# Designing a minibinder against gamma-butyrobetaine dioxygenase

A tyrosine sat on a strand of gamma-butyrobetaine dioxygenase, right after a glycine and a histidine, offering a broad aromatic ring to any approaching protein. Around it lay greasy side chains and loops with backbone groups available for hydrogen bonding. This patch was the site for a helical minibinder of 76 residues. All structures and binding effects described here came from computer prediction, and none was measured.

Target sequence: MTGPDLPTSADRARPLVITKSDPSRLSIEWADGHRSEFSARRLRDLCPCARCVDELTGRPIHDPTSTAADIETARVALVGHYALSIGFTDGHSTGIYPFVMLRERGSVAGSEGAAPSA

Starting binder: QSSEFDEKELDEFVMEVLDKMFPDLGKEKRKIYYDDAKDLIKYNLDPEDFLKILKNPDMKKQFFRFLKKEIEEILN

In silico complex, binder last:
């Protein structure tokens, strides 16, 4: 019937390890071997909920210049196997971040090689 | 056993997804998308999470968008 495996775009966005070693950063290792890293600030600015993105037009409502430089994630929780629910220290907590979105927007796993040390 | 999906609610939700997000499907594609949507939901959610999403309109909207994209990418 089908082959022995069925990997699709789902494998590219299937998380294997999610690491939150400090409140300002989040890392995801994906099933296809790639890795994504996000700052809390970036996650706040990417928030896809209806308060941050106009649901009819897809335009951002949230102004990134309003995000505090010291913003942190206050809570990170799985929504099944498809997404993270993320709350922030500014009180905003309504964003649901699908792993496919996180994979698409997680550009830190760069082809430019290892990140230079400070 | 007791943590199984409510198949009636699952079927109703999938029909809502297809009606709202894929209104132009012909009958043959509708059957394929229906089966694939059920598989995607069960693959991506536990029954508890599915019920939570159904009760929260904002979560439900965000999940609708997710399903639409996934179905289009898998089948196209």
């Amino acid at each position: 019937m089908t082959g022995p495996d069925l990997p699709t775009s789902a494998d590219r966005a299937r998380p294997l390890v999610i690491t939150k070693s400090d409140p300002s950063r989040l890392s995801i290792e994906w099933a296809d071997g790639h890795r994504s890293e996000f700052s809390a600030r970036r996650l706040r600015d990417l928030c896809p909920c209806a308060r941050c993105v106009d649901e009819l037009t897809g335009r951002p409502i949230h102004d990134p210049t309003s995000t505090a430089a010291d913003i942190e994630t206050a809570r990170v929780a799985l929504v099944g196997h498809y997404a993270l629910s993320i709350g922030f220290t500014d009180g905003h907590s309504t964003g649901i971040y699908p792993f496919v979105m996180l994979r698409e927007r997680g550009s830190v796993a760069g082809s430019e090689g290892a990140a230079p040390s400070a | 056993q007791s943590s199984e999906f409510d198949e009636k609610e699952l079927d109703e939700f999938v029909m809502e997804v297809l009606d709202k997000m894929f209104p132009d499907l012909g009958k043959e594609k509708r059957k394929i998308y229906y089966d694939d949507a059920k598989d995607l939901i069960k693959y991506n959610l536990d029954p508890e999470d599915f019920l939570k999403i159904l009760k929260n309109p904002d979560m439900k909207k965000q999940f609708f968008r997710f399903l639409k994209k996934e179905i289009e990418e898998i089948l196209n």

In the starting model, the binder's Asn44, Leu45, Asp46 and Asp49, running from helix 2 through a loop into helix 3, met the target between Val79 and that tyrosine, Tyr82. Binder helix 4 lay across the rest of the site, including Cys49, Ile96, Pro98 and Val100. A script chose the edits, and each mutant was built on and compared with the parent sequence, meaning the best design up to that point.

## Leu45 to Phe and Asp49 to His

Modelled with the target, this mutant appeared to be a far weaker binder. In the parent, Leu45 rested against the target's Val79 and Tyr82, while Asp49 hydrogen-bonded to the backbone of its Gly80. The mutant had no reliable placement. Both new rings may have been too bulky, though neither edit was tested alone.

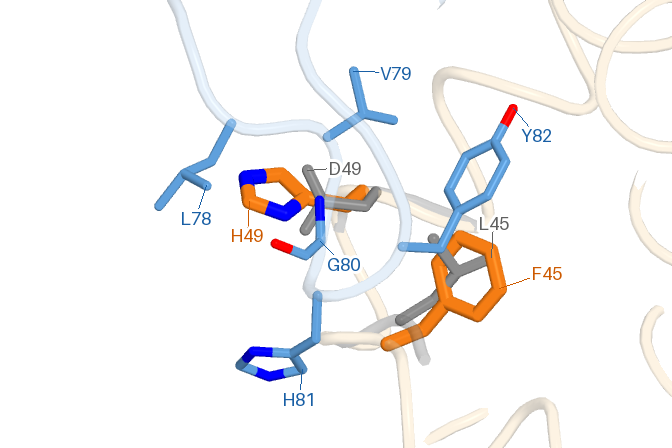
Leu45 to Phe and Asp49 to His, overlaid on the parent's pose near target Val79, Gly80 and Tyr82, with old side chains gray, new ones orange and target residues blue. The close-ups each come from a single predicted structure, whose polar contacts are dashed; the text counts only contacts that most of the models share.

## Leu10 to Val, Asn44 to Ala and Lys61 to Met

Predicted affinity was higher than the parent's, and all three edits were carried forward. Binder position 10 had no lasting target contact either way. Ala44 preserved both the packing on the target's Tyr82 and the hydrogen bond to its His81, which ran backbone to backbone and needed no particular side chain.

On helix 4, Met61 traded lysine's salt bridge with the target's Glu55 for nonpolar contact with Ala50, and the binder's Asp58 gained a hydrogen bond to Ala50's backbone. A closer fit to this loop could explain the gain, but no edit could be credited individually.

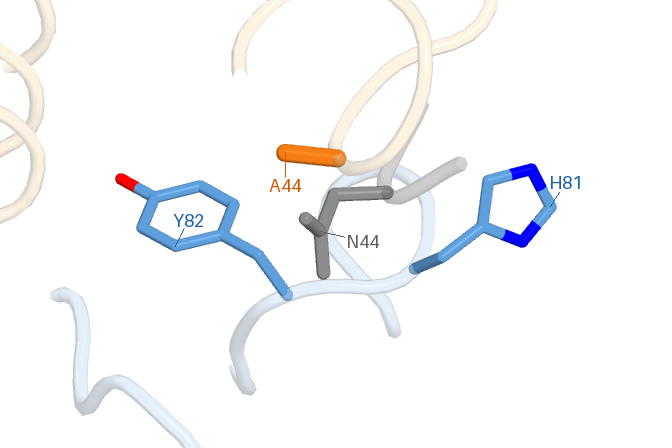
Asn44 to Ala beside the target's His81 and Tyr82.

## Asp46 to Ser and Glu70 to Ile

Versus the parent sequence, this mutant was predicted to bind far worse. The binder's Asp46 had hydrogen-bonded to the target's His81, a contact the shorter, uncharged serine did not maintain. Ile70 touched the target's Val100 just as glutamate had, and the binder's Arg65 gained a bond to the backbone of target Pro48. Losing the histidine contact was the likelier cause, though the pairing left that unproven.

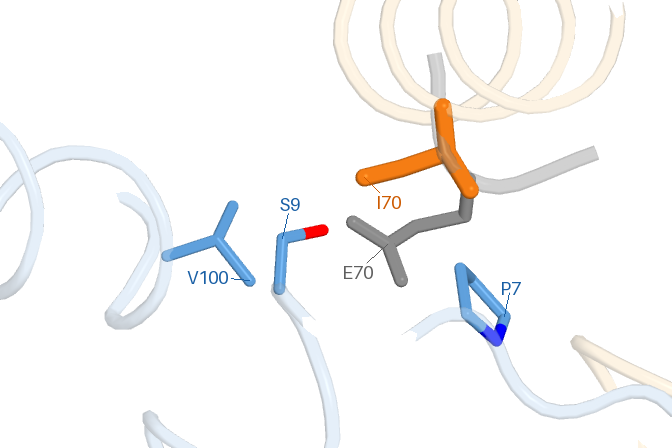
Glu70 to Ile near the target's Pro7, Ser9 and Val100.

## Ser3 to Glu

The computed comparison came out about even, so the parent stayed. Neither side chain made steady target contact from this spot near the binder's N-terminus, leaving the added charge little to act on.

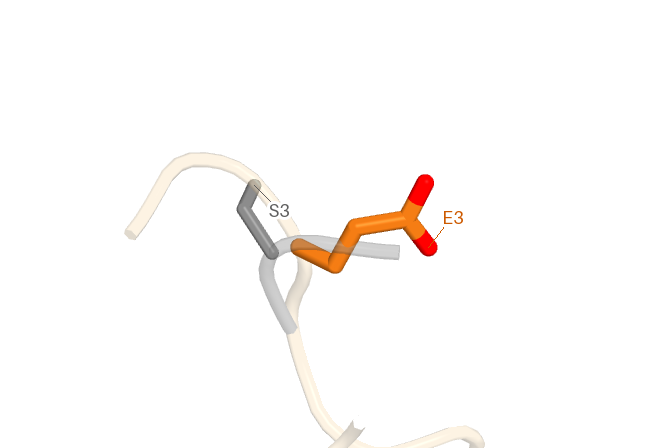
Ser3 to Glu, with no target residue close enough to draw.

## Phe66 to Glu

This mutant lost a great deal of predicted affinity. From helix 4, Phe66 had covered the target's Tyr82, Pro98 and Val100, and with glutamate the model found no convincing complex. Those residues formed a largely nonpolar surface well suited to an aromatic ring. A carboxylate would cover less of it and pay heavily for shedding its water.

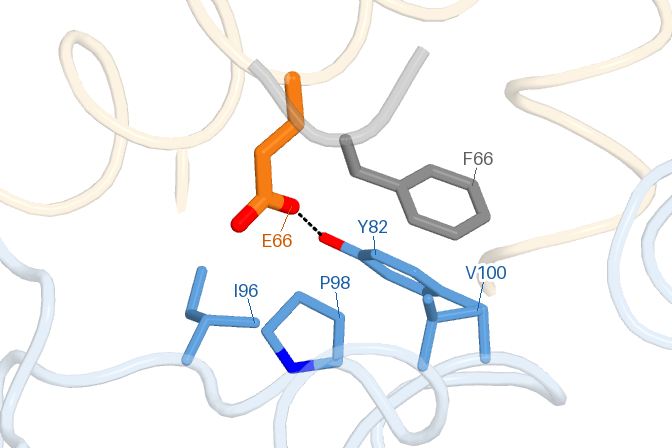
Phe66 to Glu among the target's Tyr82, Ile96, Pro98 and Val100.

## Asp46 to Asn, Phe63 to Tyr and Arg65 to His

All told, this mutant was expected to bind much more weakly, and its position on the target was uncertain. In the parent, Asp46 bonded to the target's His81, Phe63 leaned on Tyr82, and Arg65 only grazed Pro48 and the loop around Val53. Removing aspartate's charge or pushing a hydroxyl into a nonpolar contact could each have hurt, but the effects were inseparable.

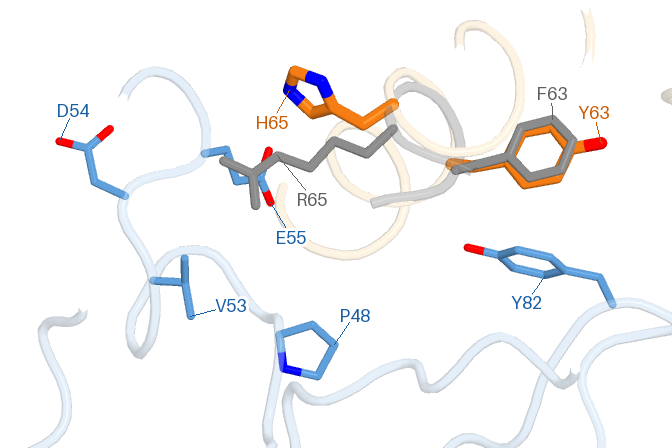
Arg65 to His and Phe63 to Tyr near the target's Pro48, Val53, Glu55 and Tyr82.

## Gln62 to Glu

In the modelled complex, this mutant looked like a weaker binder. Gln62, on helix 4, had hydrogen-bonded to the backbone of the target's Thr94 and Ile96. Glutamate still nestled against Cys49 and Ile96, but exchanged those bonds for one to Ala50's backbone. Elsewhere, binder Asp58 lost its bond to Ala50 and Phe66 slipped off Val100, while Met59 reached Val79.

The two side chains are nearly the same shape, but glutamine's amide both donates and accepts hydrogen bonds, whereas a carboxylate only accepts. That dual ability probably suited the target's backbone here.

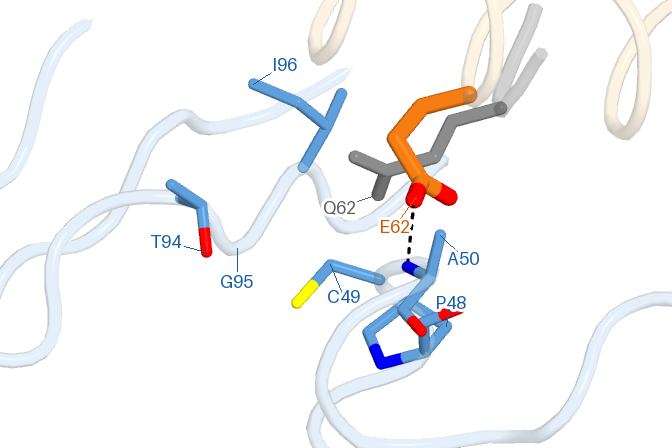
Gln62 to Glu beside the target's Cys49, Ala50, Thr94 and Ile96.

## Asp36 to Glu and Ala44 to Asn

Predicted affinity was similar to the parent's, and neither edit was kept. Binder position 36 stayed out of steady contact, and the restored Asn44 met the target's His81 and Tyr82 as alanine had. Binder Met59 picked up Val79 while Asp58 let go of Ala50. This suggested that alanine at position 44 had contributed little to the earlier gain.

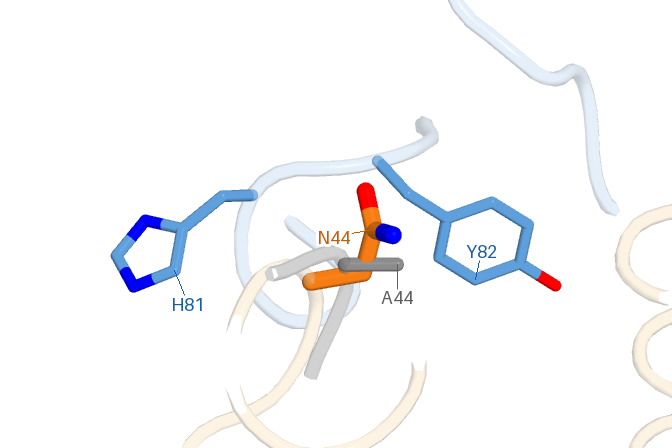
Ala44 to Asn next to the target's His81 and Tyr82.

## Gln62 to Trp and Glu70 to Leu

Against the parent, this mutant was computed to bind much worse, with no trustworthy pose. Gln62 had fitted against the target's Cys49 and Ile96, and Glu70 had touched Val100. Tryptophan was probably too large to reproduce glutamine's backbone bonds, although a cost from Leu70 could not be excluded.

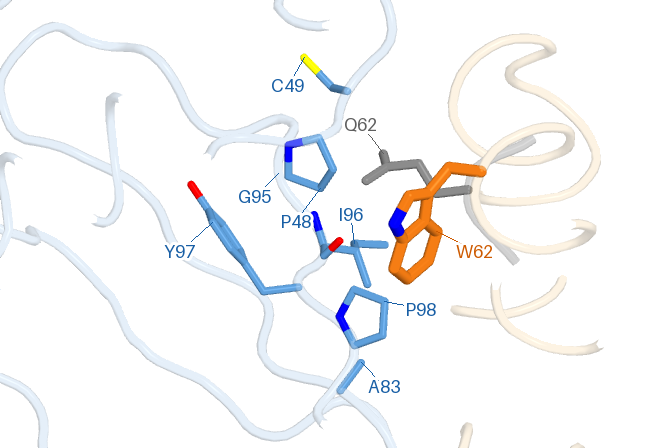
Gln62 to Trp among the target's Pro48, Cys49, Ile96 and Pro98.

## Ala44 to Arg, Gln62 to Lys and Phe66 to Leu

The prediction put this mutant far below the parent, and it did not dock convincingly. The edits disturbed Ala44 beside the target's His81 and Tyr82, Gln62 at Thr94 and Ile96, and Phe66 over Pro98 and Val100. Arginine added bulk, lysine could not accept a hydrogen bond, and leucine offered less surface than phenylalanine. Any of these might have mattered.

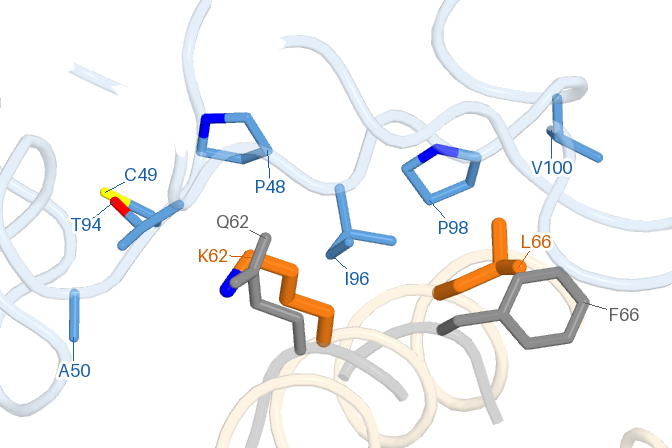
Gln62 to Lys and Phe66 to Leu near the target's Cys49, Thr94, Ile96, Pro98 and Val100.

## Leu45 to Phe, Asp49 to Asn and Phe66 to Ile

Modelled affinity dropped steeply, and no dependable complex emerged. The binder's Leu45 and Phe66 had both pressed on the target's Tyr82, while Asp49 bonded to Gly80's backbone. The replacements kept the tyrosine's partners hydrophobic, hinting that shape mattered as well, though Asn49 may have shared the blame.

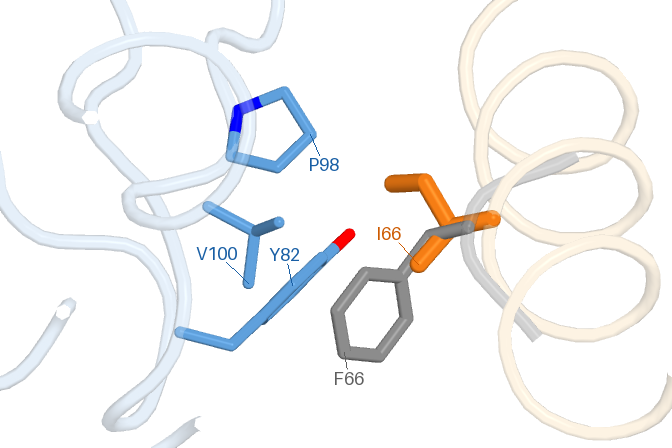
Phe66 to Ile facing the target's Tyr82, Pro98 and Val100.

## Gln62 to Met and Phe66 to Ile

Overall, this mutant was predicted to hold the target far more weakly and had no well-defined pose. Methionine roughly matched glutamine's length but lacked the amide that had bonded to the target's Thr94 and Ile96. One helical turn away, isoleucine removed the ring covering Tyr82, Pro98 and Val100. Greasiness alone was apparently not enough for this pair.

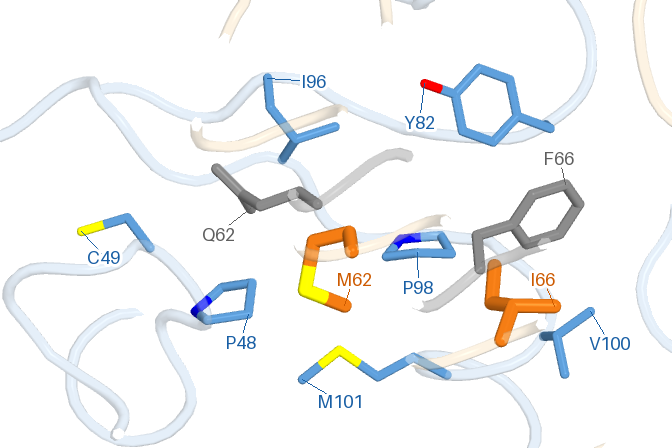
Gln62 to Met and Phe66 to Ile near the target's Cys49, Tyr82, Ile96 and Pro98.

## Tyr43 to Phe

Modelled alongside the target, this mutant seemed no different as a binder and was not adopted. Tyr43, on helix 2, had only brushed the target's Ala10 and His81, and phenylalanine still brushed His81. The hydroxyl appeared dispensable.

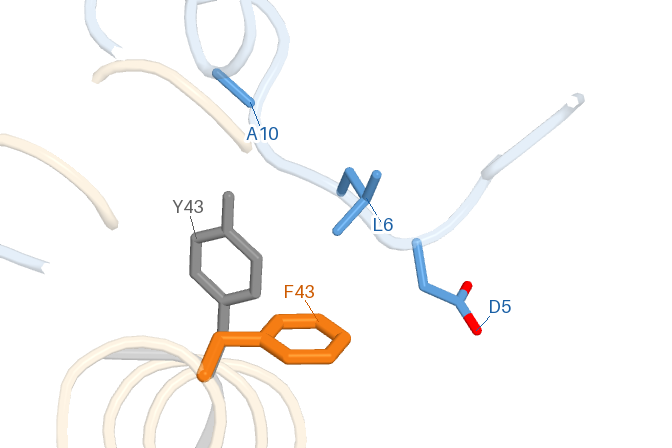
Tyr43 to Phe near the target's Asp5, Leu6 and Ala10.

## Ala44 to Ile, Gln62 to Ile and Glu70 to Leu

Predicted affinity was far lower than the parent's, and the complex was poorly defined. Branched, greasy side chains replaced Ala44 by the target's Tyr82, Gln62 by its Thr94 and Ile96, and Glu70 by its Val100. Isoleucine could not make glutamine's hydrogen bonds, a plausible cause, though the other edits may have contributed.

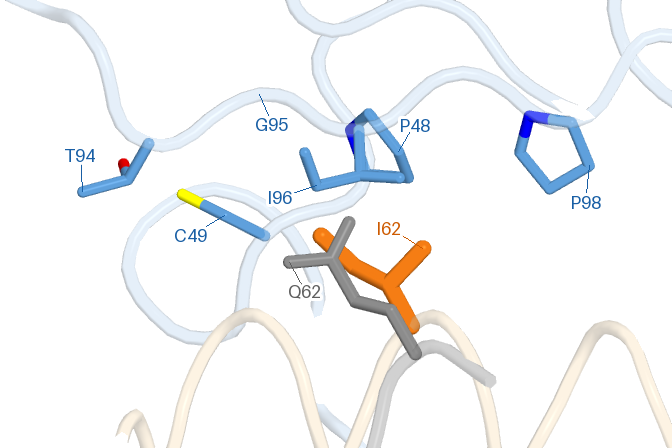
Gln62 to Ile near the target's Cys49, Thr94, Gly95 and Ile96.

## Met21 to Lys and Lys69 to Asp

This mutant was expected to bind better, and it became the parent sequence. Position 21, on binder helix 1, made no steady target contact before or after. Asp69 gave up lysine's salt bridge with the target's Glu104 and found no new partner. Meanwhile, binder Tyr43 settled against the target's Leu6, and Arg65 bonded to Pro48's backbone. A small shift in pose may have helped, but the edited residues' own contacts did not explain the gain.

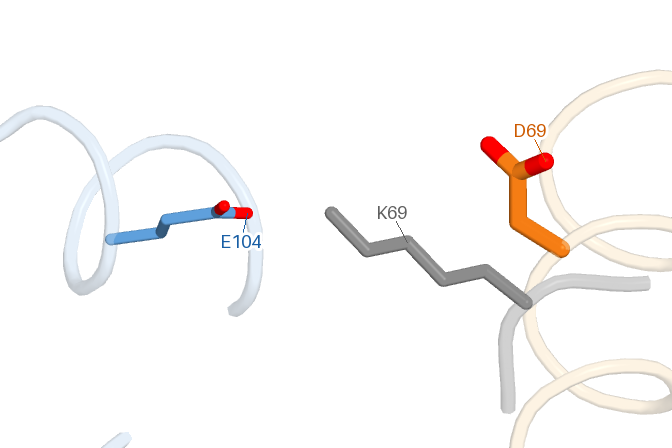
Lys69 to Asp near the target's Glu104.

## Tyr43 to Asp

The computed comparison favored this mutant, and the edit was carried forward. Tyrosine had rested on the target's Leu6, whereas aspartate only skimmed His81. Since phenylalanine had made no difference earlier, removing the ring or adding negative charge may have helped, but no new bond accounted for the result.

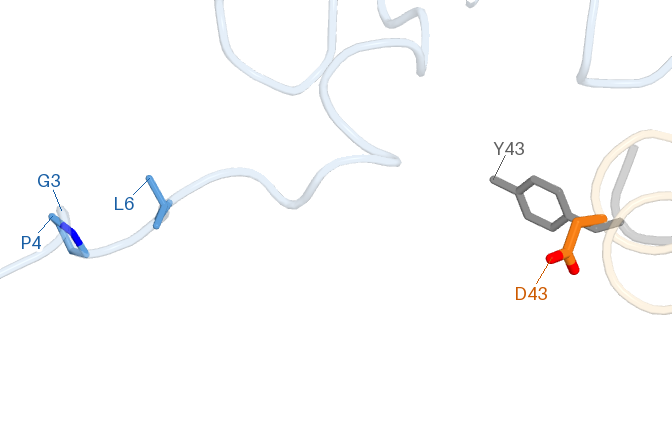
Tyr43 to Asp near the target's Gly3, Pro4 and Leu6.

## Met59 to Gly, Phe63 to Tyr and Phe66 to Leu

This mutant shed much of its predicted affinity and lacked a credible pose. All three edits fell on helix 4, where Met59 had touched the target's Ile96 and both phenylalanines had met Tyr82. Glycine removed a side chain and tends to loosen helices, tyrosine added polarity, and leucine shrank the cover over Pro98 and Val100. Together they probably spoiled this nonpolar face.

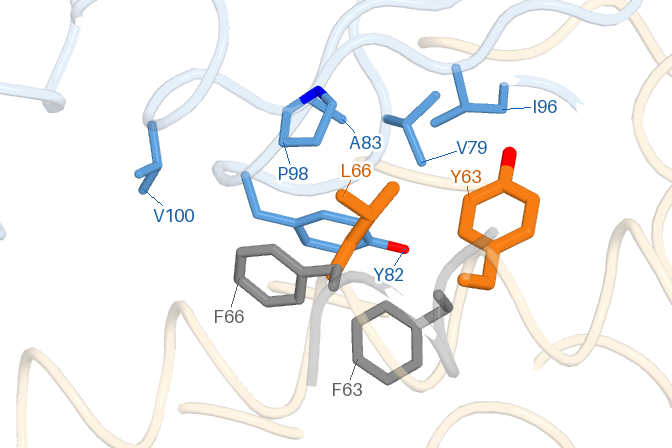
Phe66 to Leu and Phe63 to Tyr among the target's Val79, Tyr82, Ile96, Pro98 and Val100.

## Glu4 to His, Asp24 to His and Gly26 to Ser

All told, this mutant was predicted to bind much like the parent, which was retained. All three positions lay in binder loops without steady target contact, before or after.

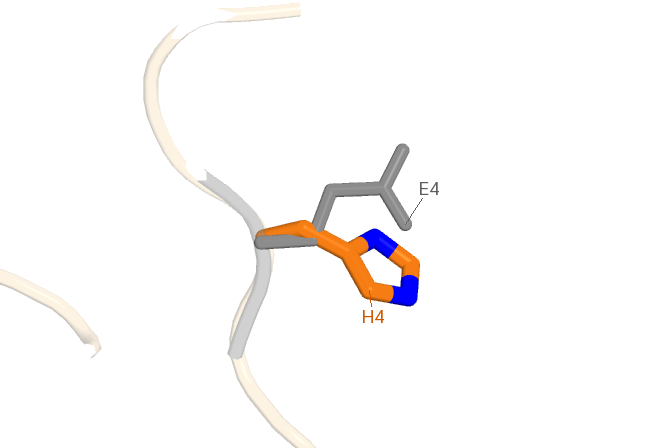
Glu4 to His, with no target residue near enough to show.

## Leu45 to Trp, Asp58 to Trp and Met61 to Ile

In the model, this mutant seemed a far weaker binder and could not be placed reliably. Leu45 had lain against the target's Tyr82, Asp58 had grazed Cys49, Ala50 and Thr94, and Met61 had rested on Ala50. The tryptophans may have crowded the interface, echoing the mutants with Phe45, but no edit was isolated.

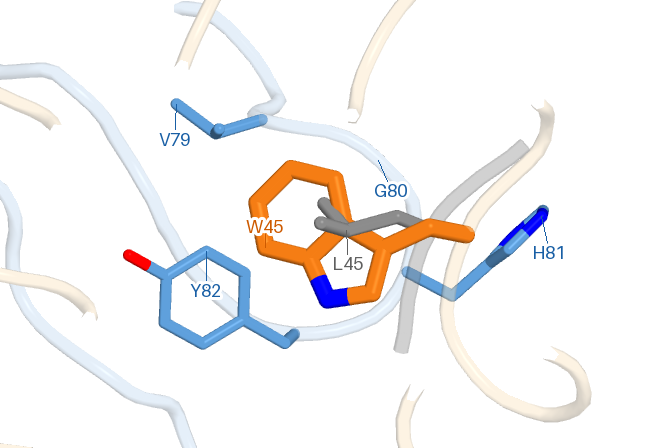
Leu45 to Trp, overlaid on the parent's pose near the target's Val79, Gly80, His81 and Tyr82.

## The final design and the target's preferences

The best design overall was the Tyr43 to Asp mutant, which also carried Leu10 to Val, Met21 to Lys, Asn44 to Ala, Lys61 to Met and Lys69 to Asp. It was predicted to bind far better than the starting binder, with a confidently modelled interface.

Final binder: QSSEFDEKEVDEFVMEVLDKKFPDLGKEKRKIYYDDAKDLIKDALDPEDFLKILKNPDMKMQFFRFLKDEIEEILN

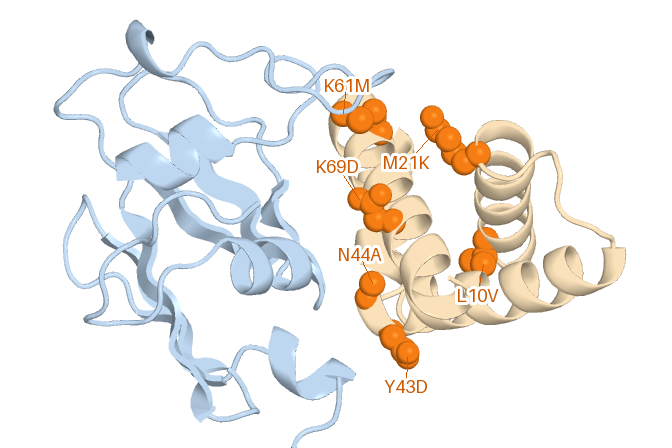
The final complex, with the target pale blue, the binder pale orange and side chains that differ from the start as orange spheres.

The predictions favored surrounding the target's Tyr82 with the binder's Leu45, Phe63 and Phe66, the last also covering Pro98 and Val100. They favored glutamine at binder position 62, whose amide bonded to the backbone of Thr94 and Ile96. Single edits supported Gln62 and Phe66, and also aspartate over tyrosine at position 43.

Other preferences rested on combined edits. The target's Gly80 and His81 appeared to suit aspartates at binder positions 49 and 46, with a modest side chain such as alanine or asparagine at 44. Binder Met59 and Met61 supplied nonpolar contact with Ile96 and Ala50, and Arg65 reached Pro48's backbone. Salt bridges to the target's Glu55 and Glu104 seemed expendable.

The predictions argued against large rings at binder position 45, replacing the amide at 62, and putting a carboxylate or a smaller aliphatic side chain at 66.